# Side-chain substitutions in a minibinder against a hemerythrin-like protein

The binder covered a largely helical surface of a hemerythrin-like domain-containing protein from Lentisphaerota, where leucines and aromatic rings lay among charged residues. It was a 72-residue minibinder with three strands and two helices. Nothing was measured in a laboratory: every structure and outcome was computed.

Target sequence: MENEMKKPAVGHRKIKWHNDLDTGIELIDKQHKEFIRLVNCLLDDSIKDGDGHILKDAFLFLKYYVCEHFGAEEAFMVEYKYLHYAQHKTRHLYFRSELDRLSGLHLSGSISDREVALKLNYLTTNWFLNHIKTEDRTFCNFLLEKAGNDKKGLLGKLRILVKGFFKTVKRK

Starting binder: DVEAVLRRAARAADRENGSLFAFYDDDRGTIFVFILFEDDDGNDSVRIFRLPATNSGQRRRAARALRRLRRR

A model of the two together, with the target as the first chain:
Amino acid sequence: MENEMKKPAVGHRKIKWHNDLDTGIELIDKQHKEFIRLVNCLLDDSIKDGDGHILKDAFLFLKYYVCEHFGAEEAFMVEYKYLHYAQHKTRHLYFRSELDRLSGLHLSGSISDREVALKLNYLTTNWFLNHIKTEDRTFCNFLLEKAGNDKKGLLGKLRILVKGFFKTVKRK
Amino acid sequence: DVEAVLRRAARAADRENGSLFAFYDDDRGTIFVFILFEDDDGNDSVRIFRLPATNSGQRRRAARALRRLRRR
């Protein structure tokens, strides 16, 4: 199926950083900014070119980066016994489920690569920004309260946990 | 050589003041390295390296290299 010739009125929506996205934890804010910038680059190219190879790279990045990011957050929620862990994890599971669904549509060829890229862009611009503004900010406020005057210790633990998730090369 | 390529990618990211994200994809037996950087025009850009590592020796070397890449 070829892409429809309909030109988006405003194209795809790029995620823009706003102050209401700040969590107050510099390492997490940096990761959110990197995620937004990288997703914007990959999806913008995929939508413009209609090239399935760029779209595959976007799904691959999202699969690993987002899973590691969510995993780090969830590990901290367990360690610090965060009251809203179950709700927060349910939000993460929703995103993963939608990502899997869109990946399946892409692999089956049920809709065009451009249409998949636009749907993926919509998921990231609507779900991810709202998740940061609500659940992540609430969680980060909780962490800052737990850390008190020892934010350095908190940042140290976060860096260690994030580095652990990049050890994905498996032995056979 | 997987380690040499990963070192070159890390040096490239440093030179361009970029951010590096690397992982091993079991399904493809391949190491992926994404480098996010700002190009000369001030626009965000991404460079992607794909490094096959299908045998156990290659995977072990890749794991060591990825740990060094992430370490401070």
């Amino acid at each position: 199926m070829e892409n429809e010739m309909k030109k988006p009125a405003v194209g795809h929506r790029k995620i823009k950083w706003h102050n209401d996205l700040d969590t107050g934890i510099e390492l997490i804010d940096k990761q959110h900014k990197e995620f937004i910038r990288l997703v914007n680059c990959l999806l913008d190219d995929s939508i413009k070119d209609g090239d399935g190879h760029i779209l595959k790279d976007a799904f691959l990045f999202l699969k690993y980066y987002v899973c590691e990011h969510f995993g780090a957050e969830e590990a901290f929620m367990v360690e610090y016994k965060y009251l809203h862990y179950a709700q927060h994890k349910t939000r993460h599971l929703y995103f993963r489920s939608e990502l899997d669904r869109l990946s399946g549509l892409h692999l089956s060829g049920s809709i065009s690569d451009r249409e998949v890229a636009l749907k993926l862009n919509y998921l990231t611009t609507n779900w991810f920004l709202n998740h940061i503004k609500t659940e992540d900010r609430t969680f980060c406020n909780f962490l800052l309260e737990k850390a008190g005057n020892d934010k350095k210790g908190l940042l140290g633990k976060l860096r260690i946990l994030v580095k652990g998730f990049f050890k994905t090369v498996k032995r056979k | 050589d997987v380690e040499a390529v990963l070192r070159r990618a890390a040096r490239a990211a440093d030179r361009e003041n970029g951010s590096l994200f690397a992982f091993y994809d079991d399904d493809r037996g391949t190491i992926f390295v994404f480098i996010l950087f700002e190009d000369d025009d001030g626009n965000d850009s991404v460079r992607i390296f794909r490094l096959p590592a299908t045998n156990s020796g290659q995977r072990r070397r890749a794991a060591r290299a990825l740990r060094r890449l992430r370490r401070r």

The starting binder served as the first lead. All substitutions were in the binder, and each mutant was compared with the current lead.

## Mutant 1

Asp26 to Asn and Asp27 to Val were tried; predicted binding held about steady. The loop lost its salt bridge from Asp27 to target Lys63 and the pose shifted, suggesting that this ion pair was dispensable. The lead was unchanged.

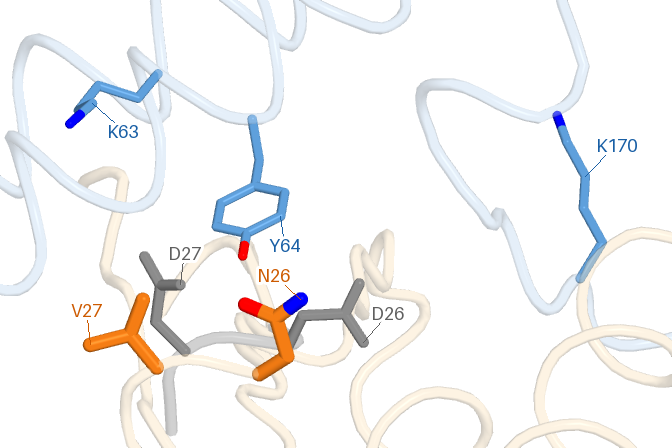
Asp26 to Asn and Asp27 to Val (old side chains gray, new orange), with target Lys63, Tyr64 and Lys170 (blue). In every panel, a dashed line is a polar contact in that particular model; the text goes by what most predictions agree on, which may be fewer bonds.

## Mutant 2

With Ala22 to Tyr, Phe23 to Leu, Tyr24 to Leu and Phe37 to Thr, the design was expected to bind less strongly. Leu23 still lay against target Leu60 and Tyr64, but the binder moved, and its second strand lost packing against target Leu38 and Asp57. That loss may explain the decline, and the substitutions were dropped.

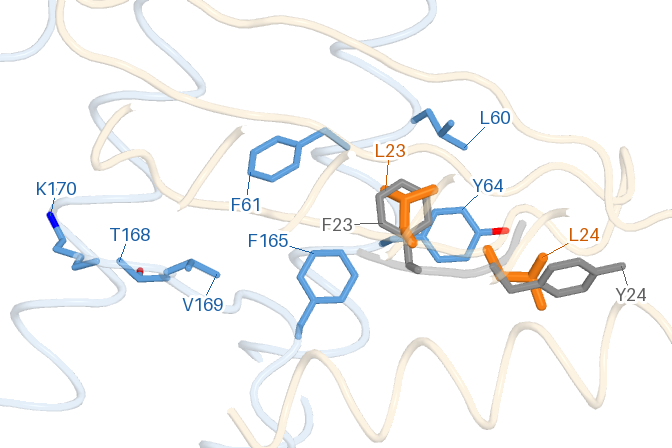
Phe23 to Leu and Tyr24 to Leu, with target Leu60, Tyr64 and Phe165.

## Mutant 3

Our model estimated that Phe21 to Leu, Asp26 to Val, Arg59 to Ile and Arg72 to Gln together diminished binding. No reliable pose emerged, and the lead stood. Of the replaced residues, only Phe21 had been firmly engaged, against target Phe61, Tyr64 and Phe166, making loss of its ring the likeliest cause.

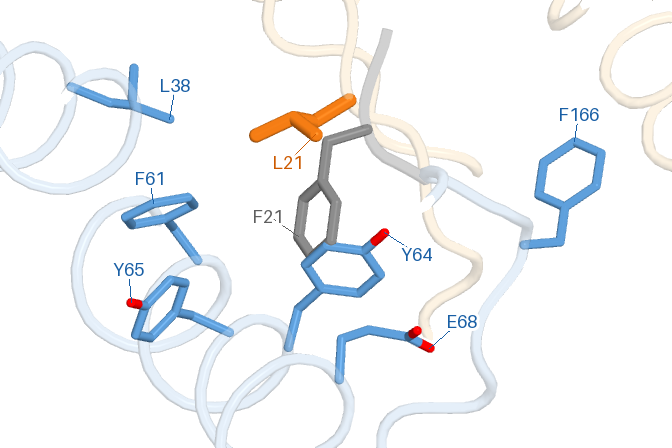
Phe21 to Leu, with target Phe61, Tyr64 and Phe166.

## Mutant 4

Ser19 to Gln, Phe23 to Leu, Val46 to Glu and Ala63 to Glu were tried; predicted binding fell sharply. The mutant could not be placed with confidence and was discarded. Val46 had rested on target Leu38 and Cys41, a nonpolar patch probably ill suited to a carboxylate.

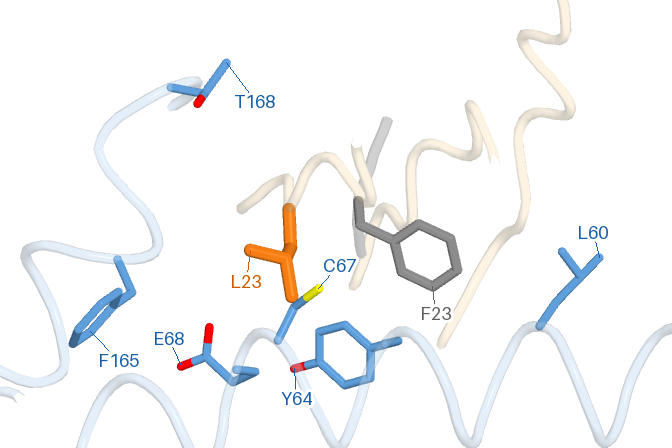
Phe23 to Leu, with target Leu60 and Tyr64.

## Mutant 5

Given Phe32 to Met, Leu36 to Tyr, Ile48 to Lys and Arg60 to Trp, the design was expected to bind far less strongly. The first three positions had contacted target Leu60, Leu38 and Asp57, respectively, but an uncertain pose left the cause unresolved. None was kept.

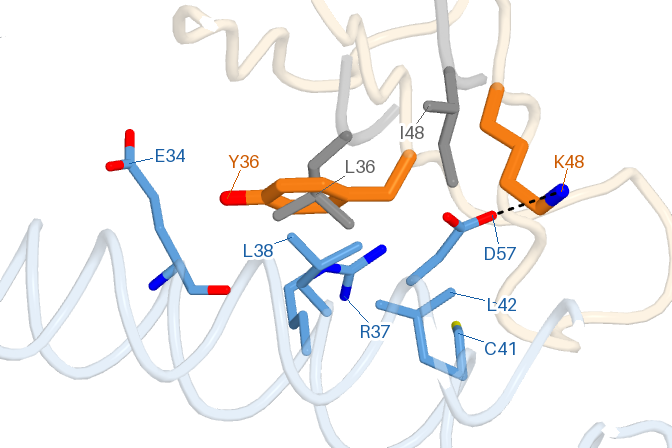
Leu36 to Tyr and Ile48 to Lys, with target Glu34, Arg37, Leu38 and Asp57.

## Mutant 6

Our model estimated that Phe21 to Pro, Phe32 to Leu, Ile48 to Lys and Arg60 to Glu weakened binding. Proline removed an aromatic ring and a backbone hydrogen-bond donor, possibly disturbing the first strand, although no dependable pose was available to check. The starting binder remained the lead.

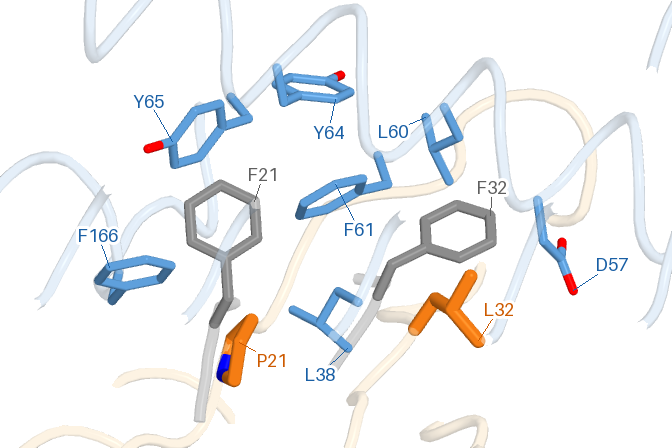
Phe21 to Pro and Phe32 to Leu, with target Leu60, Phe61 and Tyr64.

## Mutant 7

Leu20 to Tyr and Val46 to Tyr were tried; predicted binding rose. In a shifted pose, Tyr46 kept valine's contacts with target Leu38 and Cys41, reached target Leu42 and hydrogen-bonded to target Asp45. Tyr20 lay against target Lys167, whereas leucine had lacked a stable partner. Either tyrosine's longer reach may have helped, and this mutant became the current lead.

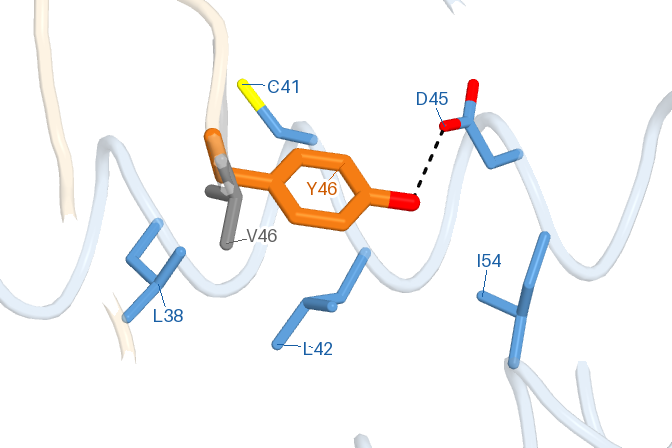
Val46 to Tyr, with target Leu38, Cys41, Leu42 and Asp45, the old binder overlaid on the new pose.

## Mutant 8

With Phe34 to Trp and Arg70 to Leu, much weaker binding was expected. Trp34 met the same target residues as phenylalanine (Leu38, Leu42, Asp57 and Phe61), while position 70 lost its packing against target Gly164. These contacts did not explain so large a decline, though the indole may have fitted poorly. Both substitutions were dropped.

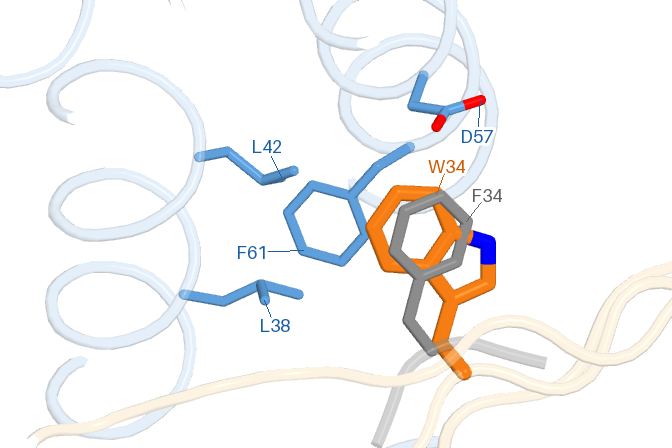
Phe34 to Trp, with target Leu38, Leu42, Asp57 and Phe61.

## Mutant 9

Our model estimated that Phe32 to Met and Leu69 to Tyr left binding essentially unchanged. Methionine covered target Leu60 as phenylalanine had, suggesting that a ring was unnecessary there. Position 69 exchanged a backbone hydrogen bond to target Lys167 for packing against it. The current lead stood.

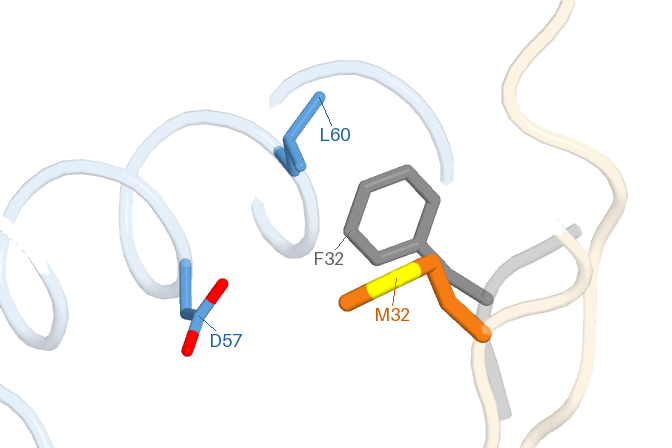
Phe32 to Met, with target Asp57 and Leu60.

## Mutant 10

Asp27 to Arg, Phe34 to Ser, Leu36 to Val and Tyr46 to Leu were tried; modelled binding dropped steeply. The binder shifted, Ser34 retained only target Phe61, and the bonds to target Asp45 and Lys63 disappeared. The smaller side chains probably covered the helical surface less well, and the mutant was set aside.

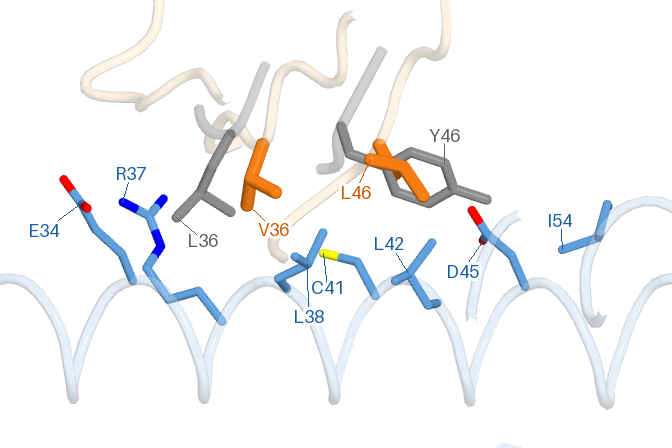
Tyr46 to Leu and Leu36 to Val, with target Arg37, Leu38, Cys41 and Asp45.

## Mutant 11

Carrying Phe34 to Met, Glu38 to Ile, Asp44 to Gln and Tyr46 to Phe, the design was expected to bind far more weakly. Its pose was uncertain, but it lacked the charge that had paired with target Arg37 and the hydroxyl that had bonded to target Asp45. Either loss, or that of the Phe34 ring, could have contributed. The lead was retained.

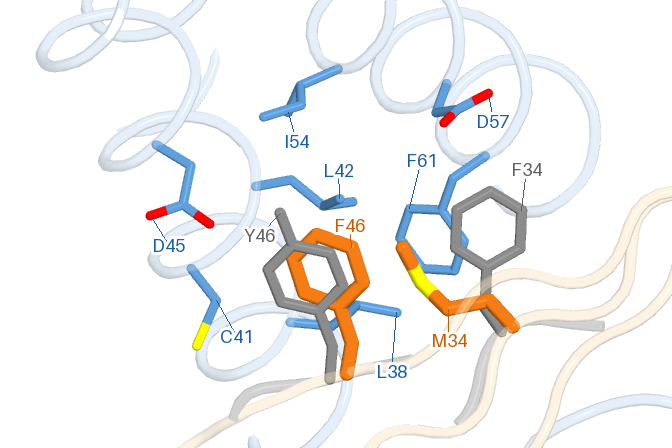
Tyr46 to Phe and Phe34 to Met, overlaid on the earlier design's pose, with target Leu42, Asp45 and Phe61.

## Mutant 12

Our model estimated that Asp14 to Glu, Phe21 to Tyr, Ile31 to Leu and Leu36 to Thr boosted binding. Tyr21 stayed among the target's aromatic rings and added hydrogen bonds to target Glu68 and the backbone of target Tyr64 and Tyr65. Thr36 bonded to target Glu34, where leucine had only packed, and Glu14 reached target Val169; Leu31 made no lasting contact. The polar additions plausibly helped, and all four substitutions were carried forward.

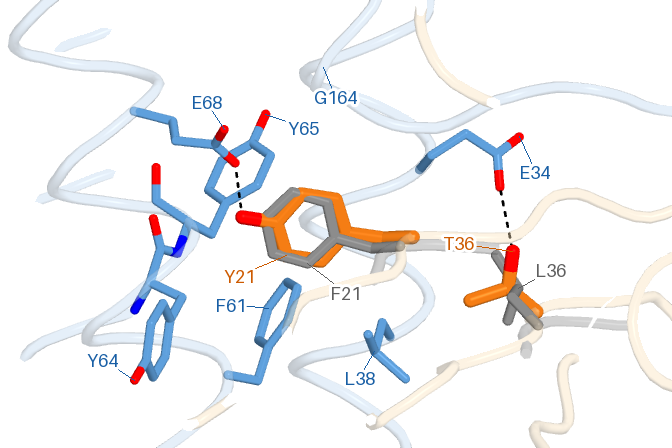
Phe21 to Tyr and Leu36 to Thr, with target Glu34, Tyr64, Tyr65 and Glu68.

## Mutant 13

Ala10 to Val and Phe34 to Tyr were tried; predicted binding increased. Tyr34 preserved phenylalanine's packing and added a hydrogen bond to the backbone of target Asp57. Val10 had no persistent target contact, so the hydroxyl seemed the likelier contributor, although binder Glu14 also gained a backbone bond to target Arg171. This mutant became the current lead.

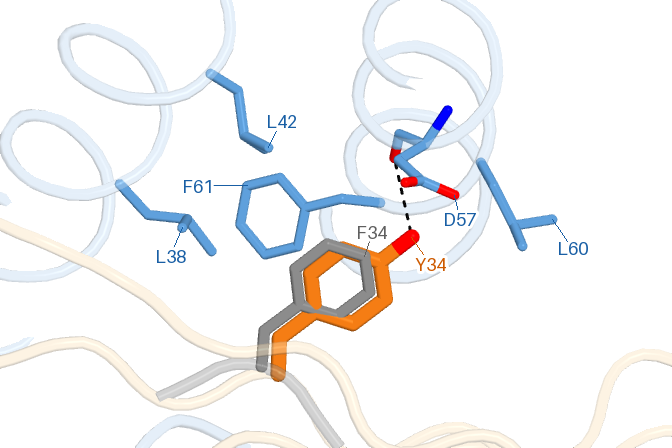
Phe34 to Tyr, with target Leu38, Leu42, Asp57 and Phe61.

## Mutant 14

With Phe23 to Tyr, Asp25 to Asn, Phe37 to Val and Ile48 to Leu, far weaker binding was expected. Binder positions 21 and 25 both lost hydrogen bonds to target Tyr64. Tyr23 lay against target Leu60, Phe61 and Tyr64 without bonding to them, perhaps burying an unsatisfied hydroxyl. Nothing was carried forward.

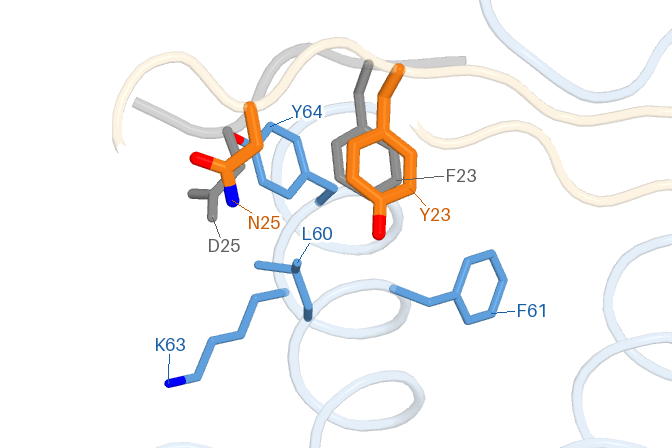
Phe23 to Tyr and Asp25 to Asn, with target Leu60, Phe61 and Tyr64.

## Mutant 15

Our model estimated that Tyr20 to His and Tyr21 to Phe reduced binding. Phe21 kept most of the packing but lost the hydrogen bonds to target Tyr64, Tyr65 and Glu68. Position 20 moved its backbone pairing from target Lys167 to Phe166. Either change could have been responsible, and the lead kept both tyrosines.

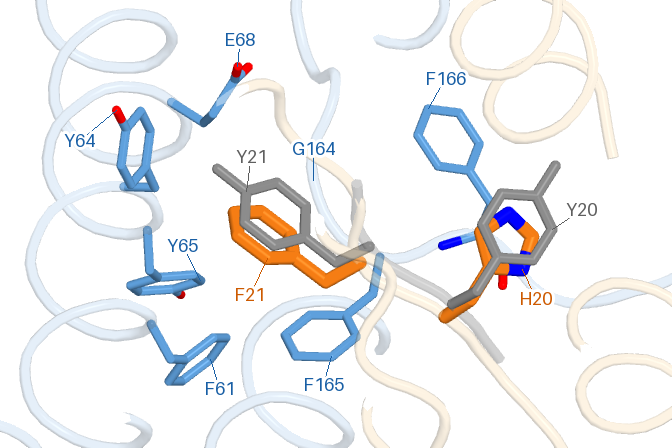
Tyr21 to Phe and Tyr20 to His, with target Tyr64, Tyr65, Glu68 and Phe166.

## Mutant 16

Glu14 to Tyr, Tyr21 to Asp, Phe32 to Ser and Arg70 to Gly were tried; computed binding fell greatly. Positions 14, 32 and 70 disengaged, and Asp21 reached only target Tyr64 and Phe166. A short, charged side chain was probably a poor match for this aromatic site. The mutant was discarded.

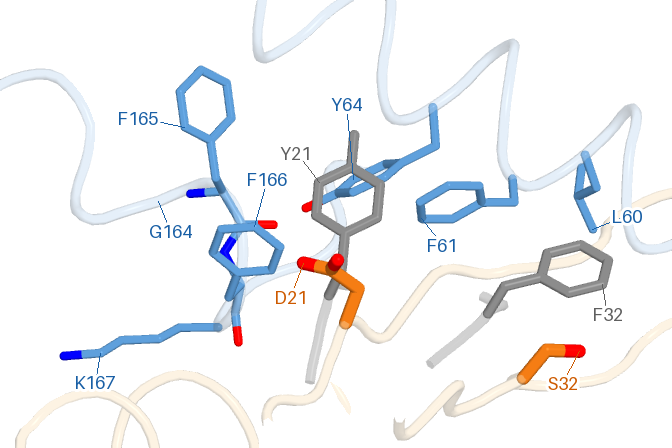
Tyr21 to Asp and Phe32 to Ser, with target Leu60, Phe61, Tyr64 and Phe166.

## Mutant 17

Given Asn17 to Tyr and Tyr21 to Phe, the design was expected to bind less strongly. Phe21 retained all of tyrosine's packing partners but none of its hydrogen bonds, again implicating the hydroxyl. However, binder positions 14, 15 and 17 also lost hydrogen bonds to target Arg171, so the cause was not isolated. The lead was unchanged.

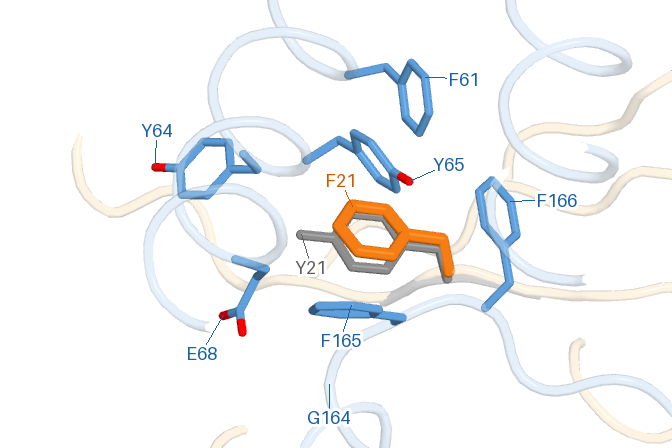
Tyr21 to Phe, with target Tyr64, Tyr65 and Glu68.

## What the predictions favored

Mutant 13 was the best design, with predicted binding far above that of the start. It had acquired Val10, Glu14, Tyr20, Tyr21, Leu31, Tyr34, Thr36 and Tyr46, and its interface was modelled with confidence.

Final binder: DVEAVLRRAVRAAERENGSYYAFYDDDRGTLFVYITFEDDDGNDSYRIFRLPATNSGQRRRAARALRRLRRR

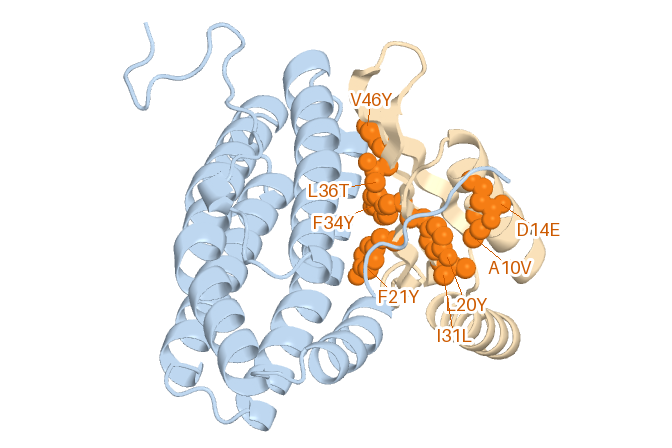
The final complex, with the target pale blue, the binder pale orange and side chains differing from the start as orange spheres.

The predictions favored rings that both packed and formed hydrogen bonds, although no substitution was tested alone. Binder Tyr21 suited the target's aromatic cluster beside Glu68, Tyr34 its nonpolar patch beside the Asp57 backbone, and Tyr46 its surface from Leu38 to Asp45. Binder Tyr20 and Glu14 held the target's C-terminal tail. Nonpolar side chains at binder positions 23 and 32 covered target Leu60, while binder Asp25 and Asp44 supplied polar partners for target Tyr64 and Arg37, respectively.

The predictions disfavored combinations that removed the rings at binder positions 21, 34 or 46, took the hydroxyl from Tyr21, or enlarged position 34 to tryptophan. Tyrosine was not a general remedy, as the mutant bearing it at position 23 suggested: within the packed interface, it appeared most useful where the target offered its hydroxyl a partner.